# Side-chain swaps in a nanobody designed against a DUF5615 protein

The target was a bacterial DUF5615 domain-containing protein.

Target sequence: MKIRFQADADLRRPIVTGLKRRESAIDFRTAQEAGLAGLDDLMVLGIAADEERLLVSHDVNTMPEHFARFIETRTSAGVILISQQLSYRDAIEGLLRVWITTEAEDWRNILSFLPR

Starting nanobody, numbered sequentially along the chain: QVQLQESGGGLVQAGGSLRLSCAASGSLSNVLRMGWYRQAPGKQRELVAAIGKSGMLVYANSVKGRFTISRDNAANTVYLQMNSLKPEDTAVYYCNVLKGRSYYPDTDYWGQGTQVTVSS

In silico complex, binder last:
């Protein structure tokens, strides 16, 4: 199955729009579409898990702990963390490579950073 | 196709209560989330409450403890019980169903909206 992405509320919008422009077949749900603003990390992880979406977030500092706790009781479709320091171009290229070279099933209960 | 019929909106005094209902009909396979969004004039639409397919309940921080979402699966109906209403809750409330599709993007279905007005 192809990866389906969910943008966290803190993910910079050009990453989402730029990736979809590079490959229109990519399913990337925005934080606005999912209503994620103001929700805590455990709720965001739950929404992404229910919808079988890989969460993409800039929350490199707190998400790893919340993710570890979340997967003790629930299955996640995965998380990719991207530093705010990474350029839009490098973030887009990294996500595109992930989408092309991996499957959604490869990300079950996996958290990874970009760049890896 | 999913059709949504909302009811229960209206004018109420601050501190009062309203119950919104949304009856869903049509093709209801693979529903990922059901819930309520609201939009006040000049503001972006925001999530109020939702029930995910896992049964997980989600509430906006501004309504926690005052609003309760529930579902009657036999009737394909979702409810929003709104207690301790404040003028800040004044908005158009929209029912939303998110439906998954194999090999296609998920589809959001929206009701027509129901006005909730809370007077001080």
């Amino acid at each position: 199955m192809k990866i389906r992405f969910q943008a966290d509320a803190d993910l910079r919008r050009p990453i989402v729009t730029g990736l979809k422009r590079r490959e229109s077949a990519i399913d990337f749900r925005t934080a606005q579409e999912a209503g994620l603003a103001g929700l805590d990390d455990l709720m965001v992880l739950g929404i992404a898990a229910d919808e079988e979406r890989l969460l993409v977030s800039h929350d490199v500092n707190t998400m790893p702990e919340h993710f570890a706790r979340f997967i003790e009781t629930r299955t996640s479709a995965g998380v990719i963390l991207i530093s705010q320091q990474l350029s839009y171009r490098d973030a887009i290229e990294g996500l595109l490579r992930v989408w092309i070279t991996t499957e959604a099933e490869d990300w079950r209960n996996i958290l990874s950073f970009l760049p890896r | 196709q999913v059709q949504l019929q909302e009811s229960g909106g209206g004018l109420v005094q601050a501190g009062g209560s309203l119950r919104l209902s949304c009856a869903a009909s049509g093709s209801l396979s693979n529903v990922l989330r059901m819930g309520w969004y609201r939009q006040a004039p000049g503001k972006q639409r925001e999530l109020v409450a939702a029930i995910g397919k896992s049964g997980m309940l989600v509430y906006a921080n501004s309504v926690k403890g005052r609003f309760t979402i529930s579902r009657d699966n036999a009737a394909n109906t979702v409810y929003l019980q709104m207690n301790s209403l404040k003028p800040e809750d004044t908005a158009v409330y929209y029912c939303n169903v998110l439906k998954g599709r194999s090999y296609y993007p998920d589809t959001d279905y929206w009701g027509q909206g129901t006005q909730v007005t809370v007077s001080s």

All structures and binding effects described here were computed, not measured.

1. The first variant carried G52->L/T107->I. In the starting binder, G52 in CDR2 only grazed target D50, and T107 in CDR3 had no stable contact. Predicted affinity was flagged as higher, and the variant became the parent for subsequent swaps. L52 packed against target G46, I47 and D50, while I107 remained uninvolved. Binder M56 shifted from target I47 to M43, V58 also reached M43, and N61 gained a backbone-to-backbone hydrogen bond with target G38. Fuller packing along the target helix may have helped, but the paired swaps could not be credited separately.

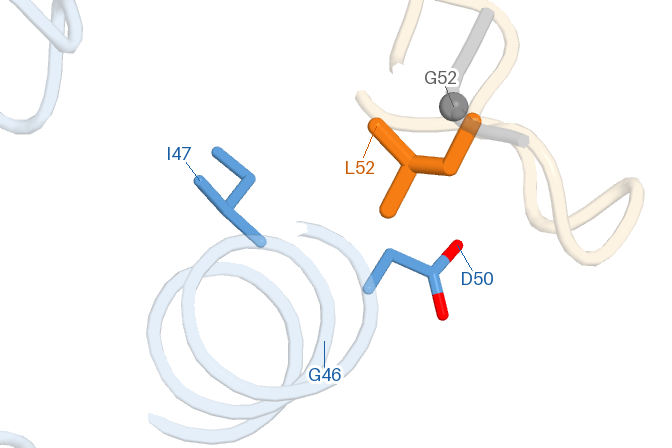
G52->L beside target G46, I47 and D50, with the old side chain gray, the new one orange and target residues blue. Throughout, dashed lines are the polar contacts of just the one model drawn; the text goes by what most predictions agree on, which may be fewer bonds.

2. L52->V/D106->N shortened the leucine on that helix and neutralized a CDR3 aspartate that formed salt bridges with target R4 and R53. The binder carrying these swaps was predicted to bind far less well than the parent, which was kept. No reliable bound arrangement emerged. Lost charge pairing was a plausible cause, although valine's branching near the backbone may also have fitted poorly.

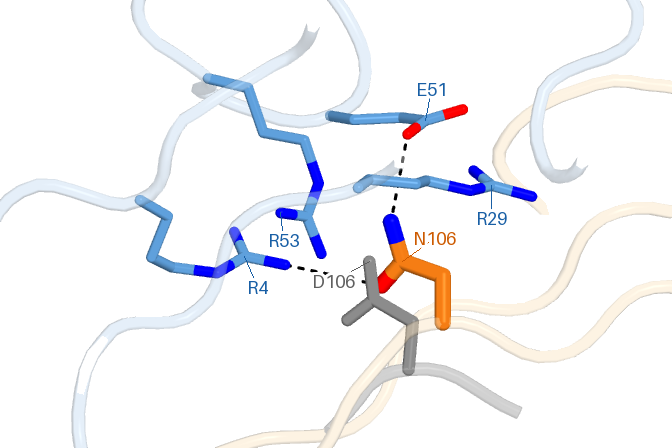
D106->N with target R4, R29, E51 and R53.

3. V58->I enlarged a CDR2 residue resting against target L39, M43 and I47. Its predicted affinity was diminished versus the parent, and the swap was dropped. I58 touched the same residues, but binder K53 lost its salt bridge to target E52. The added bulk may have nudged the loop without finding new surface to cover.

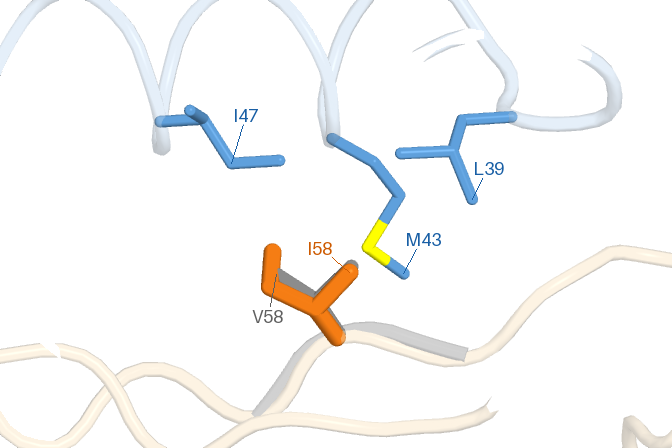
V58->I with target L39, M43 and I47.

4. L28->I/L52->M changed a CDR1 residue without lasting target contact and the leucine lying on target G46, I47 and D50. This variant's computed affinity appeared much lower than the parent's, and neither swap was kept. M52 left target G46 and reached E51. Binder M56 regained target I47, but S54 lost its backbone hydrogen bond to target D50, V58 its contact with L39, and N61 its backbone pairing with G38. The longer methionine may have displaced CDR2, though an effect of I28 was not excluded.

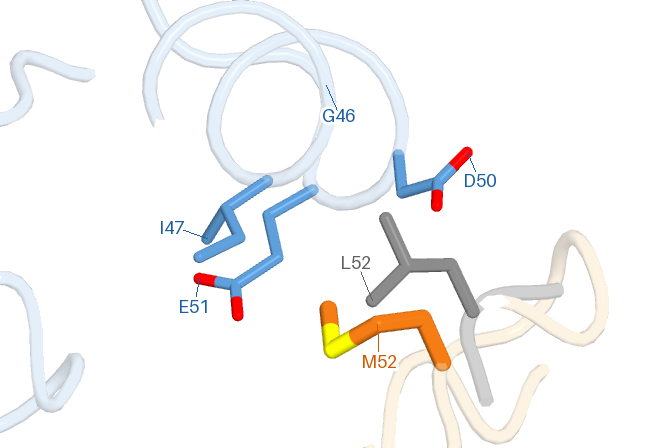
L52->M with target G46, I47, D50 and E51.

5. L32->I/S54->D replaced a CDR1 leucine that leaned on target E51 and a CDR2 serine that hydrogen-bonded to target D50 through backbone and side chain. The variant's predicted affinity decreased sharply, leaving the parent in place. The binder could not be placed with confidence. Repulsion between the new aspartate and target D50 was a reasonable suspect, but this pair did not isolate it.

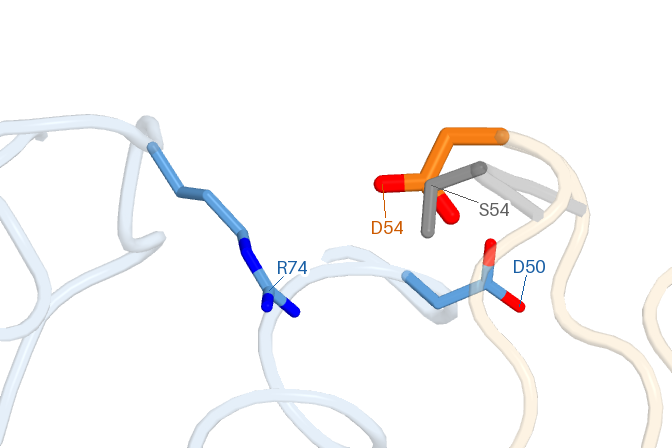
S54->D with target D50 and R74.

6. L52->Y/D106->Y put tyrosines in place of the helix-packing leucine and the aspartate paired with target R4 and R53. The direction of predicted binding was steeply downward, and the parent stood. The complex was too uncertain to assign contacts. A ring crowding the helix, the loss of salt bridges, or both could have been responsible.

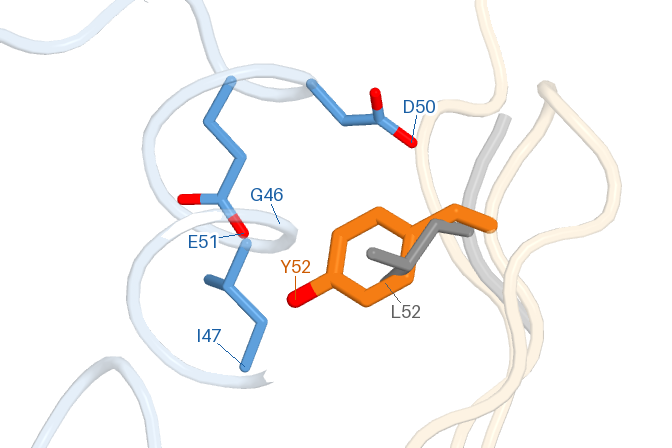
L52->Y, laid onto the parent's pose, with target G46, I47, D50 and E51.

7. R33->M/S54->K altered the serine bonded to target D50 and a CDR1 arginine. That arginine formed a salt bridge with target E51, lay against A34 and hydrogen-bonded to its backbone, while sitting near the like-charged target R29. Predicted affinity was flagged as far lower, and the variant was set aside. It had no dependable binding geometry. Any relief of repulsion from target R29 was presumably outweighed by the loss of polar contacts at one or both positions.

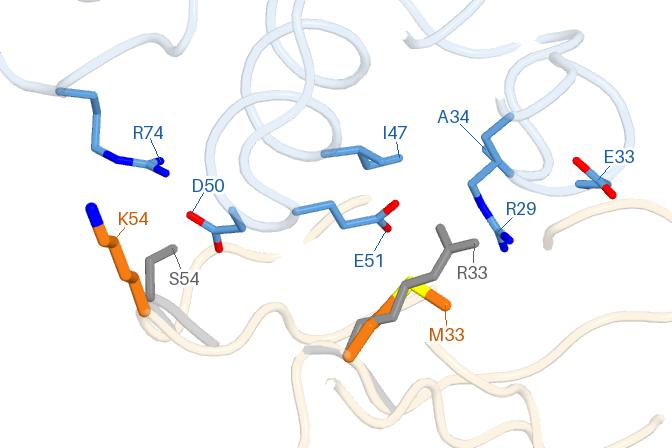
R33->M/S54->K, laid onto the parent's pose, with target residues including R29, A34, D50 and E51.

8. Y59->W/Y104->A exchanged a CDR2 tyrosine that brushed target L39 and M43 and a CDR3 tyrosine with no persistent contact. This binder outperformed the parent in predicted binding and replaced it. W59 settled against target M43, and A104 made no steady contact. Binder V58 lost target L39, and K64 lost a salt bridge with target D40. The broad indole ring may have suited the nonpolar methionine, although the gain could not be assigned to either swap alone.

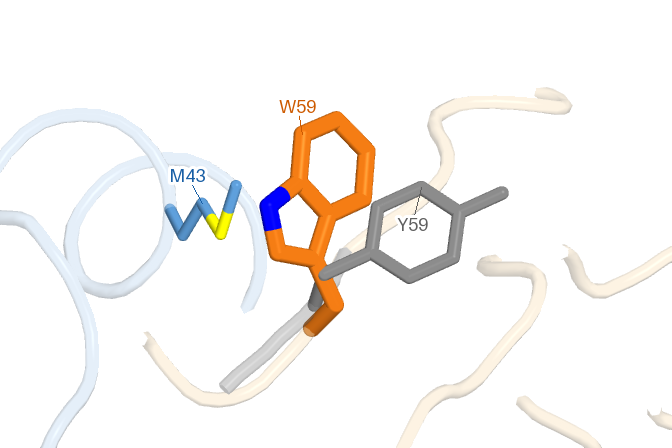
Y59->W with target M43.

9. L32->T/D108->N changed the leucine on target E51 and a CDR3 aspartate salt-bridged to target R29. Modelled affinity was greatly diminished versus the parent, so both swaps were discarded. T32 only skimmed target D50, and N108 had no regular partner. Binder D106 picked up target R29, but R33 lost its salt bridge to target E51, Y37 its packing on G35, and K53 its hydrogen bond to the D50 backbone. The disturbance seemed to spread beyond the swapped sites.

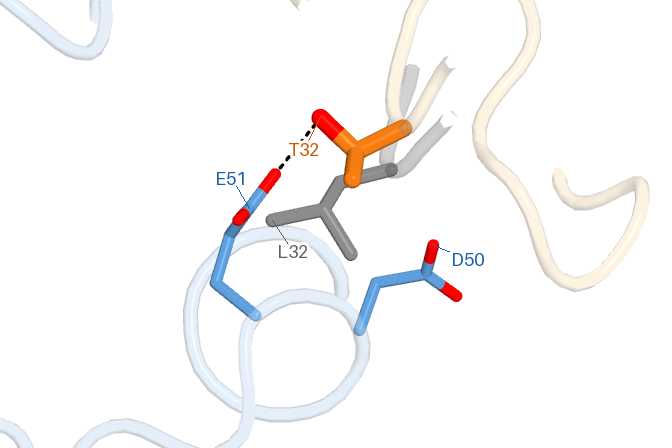
L32->T with target D50 and E51.

10. S54->N placed a larger, neutral amide where serine hydrogen-bonded to target D50. Compared with the parent's, this variant's predicted affinity appeared far lower, and serine was retained. No trustworthy complex was obtained. Because no charge was added, the result suggested that the site depended on serine's small size or hydroxyl geometry.

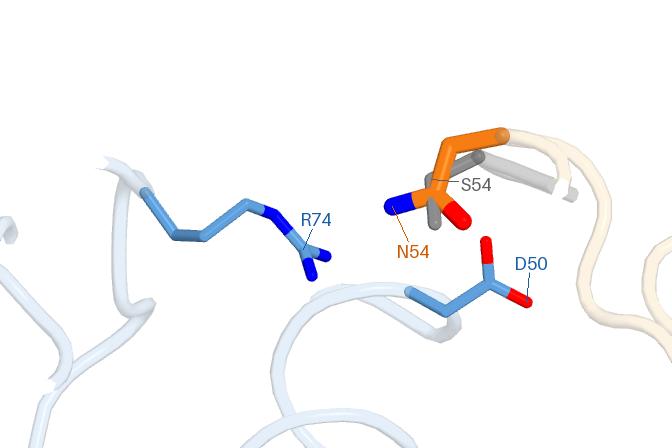
S54->N with target D50 and R74.

11. R33->L/L52->Q made the binder residue contacting target A34 and E51 nonpolar, and the one covering target G46, I47 and D50 polar. The variant's expected affinity decreased greatly, and it was not carried forward. Its position on the target was unresolved. Leucine could not reproduce the arginine's salt bridge, and glutamine may have been costly to bury against target I47.

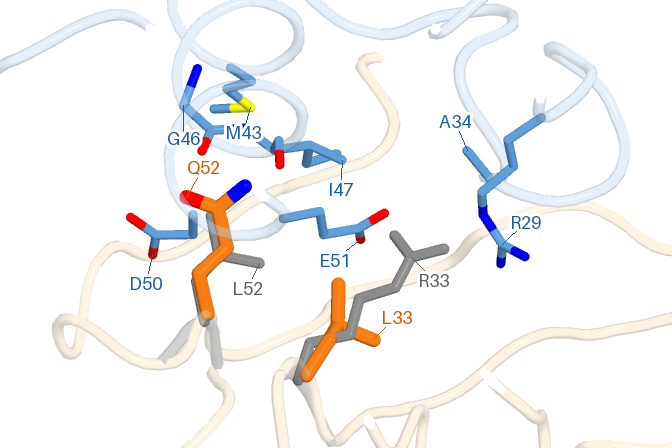
R33->L/L52->Q, laid onto the parent's pose, with target residues including A34, G46, I47, D50 and E51.

12. S54->D, this time alone, again replaced the serine bonded to target D50. Predicted binding moved strongly downward, and the parent was unchanged. D54 formed a salt bridge with target R74 but gave up the hydrogen bonds to D50. Binder R33 also stopped packing against target A34, as did M56 against M43. The new charge pair apparently did not compensate for these losses and for bringing an acid near target D50.

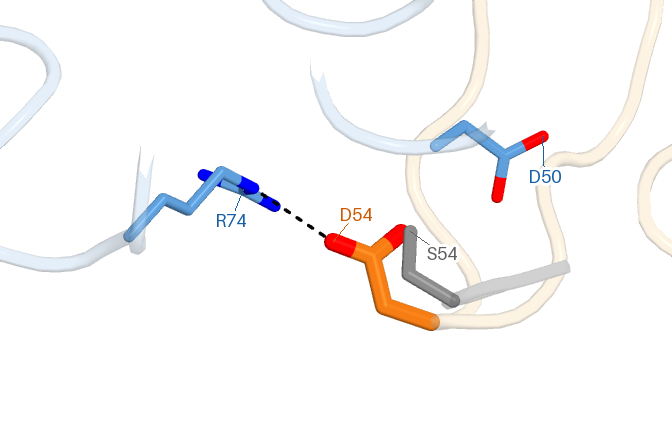
S54->D as a single swap, with target D50 and R74.

13. Y103->G removed a CDR3 aromatic side chain that had no sustained contact with the target. Predicted affinity was flagged as higher, and this variant became the parent. G103 likewise made no steady contact, so the contacts did not explain the gain. Greater loop flexibility was one possibility.

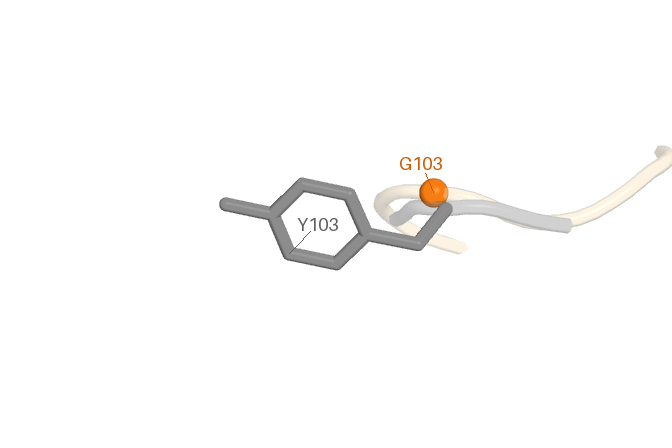
Y103->G, with no target residue close enough to be drawn.

14. K53->F replaced a CDR2 lysine that lay along target D50, hydrogen-bonded to its backbone and formed a salt bridge with target E52. The binder carrying it fell far short of the parent in predicted binding, and lysine stayed. F53 made only a hydrogen bond from its own backbone to target D50. An uncharged ring was probably a poor partner for this acidic stretch.

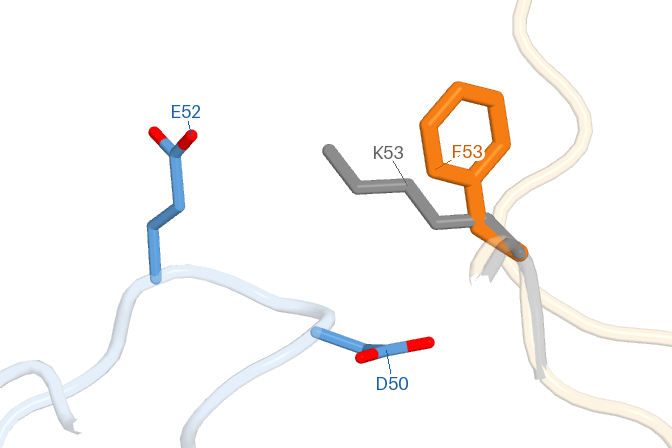
K53->F with target D50 and E52.

15. L52->G restored the starting residue, removing the side chain that covered target G46, I47 and D50. Predicted affinity was retained at about the parent's level, and the parent kept its leucine. G52 made only marginal contact with target D50, and binder D106 no longer sat close to the like-charged target E51. Leucine's packing thus seemed dispensable in this background, which cautioned against crediting it with the first variant's gain.

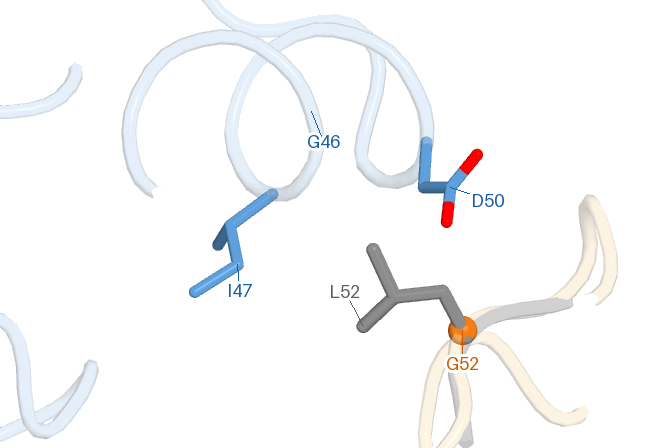
L52->G with target G46, I47 and D50.

16. L52->F/S54->W introduced aromatic rings in place of the helix-packing leucine and the serine bonded to target D50. The variant's computed affinity appeared much lower than that of the parent, which was kept. No convincing bound structure was found. The rings probably needed more room than was available between CDR2 and the target helix.

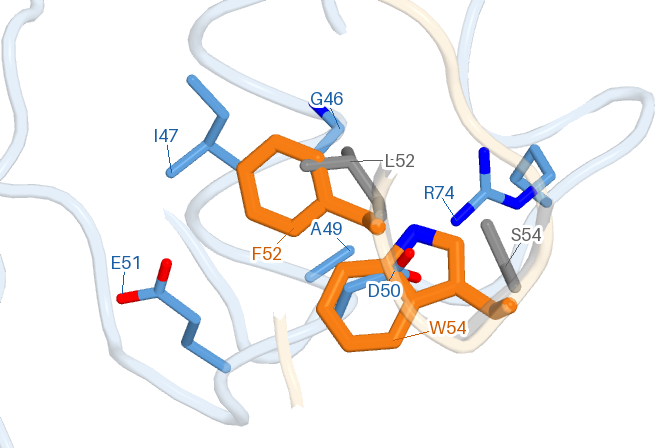
L52->F/S54->W, laid onto the parent's pose, with target G46, I47, A49, D50, E51 and R74.

The best design overall was variant 13, carrying G52->L/Y59->W/Y103->G/Y104->A/T107->I. It had a confidently modelled interface and was predicted to bind far better than the starting nanobody.

Final sequence: QVQLQESGGGLVQAGGSLRLSCAASGSLSNVLRMGWYRQAPGKQRELVAAILKSGMLVWANSVKGRFTISRDNAANTVYLQMNSLKPEDTAVYYCNVLKGRSGAPDIDYWGQGTQVTVSS

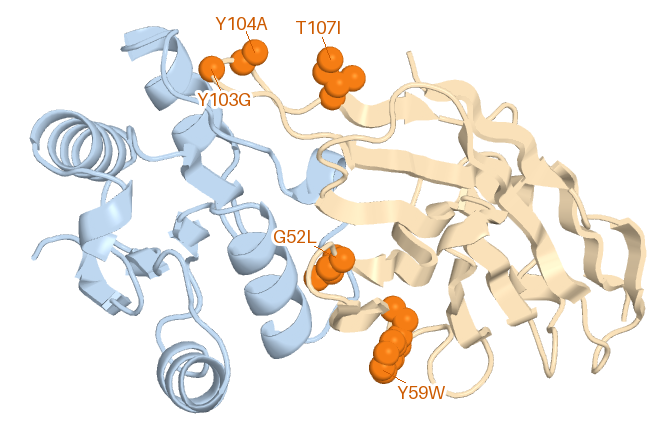
The final complex, with the target pale blue, the binder pale orange and side chains that differ from the start as orange spheres.

The predictions favored a binder that met the target's acidic D50, E51 and E52 with a small hydroxyl at position 54 and positive side chains at 53 and 33. Single swaps supported binder S54 and K53, whereas R33 was changed only alongside other residues. Paired swaps likewise suggested keeping binder L32 against target E51, and acids at 106 and 108 opposite target R4, R53 and R29.

Along target M43, G46 and I47, the favored design presented nonpolar L52, M56, V58 and W59. Valine was preferred to isoleucine at 58, while glycine served about as well as leucine at 52. Binder Y37, L47, N61 and L98 completed the interface but were never varied. Small residues at 103 and 104 accompanied predicted gains without steady target contact. The predictions argued against enlarging or charging binder position 54, putting an aromatic ring at 53, or neutralizing the salt-bridging residues. Every variant with something other than glycine or leucine at 52 also fared far worse, though each carried a second swap.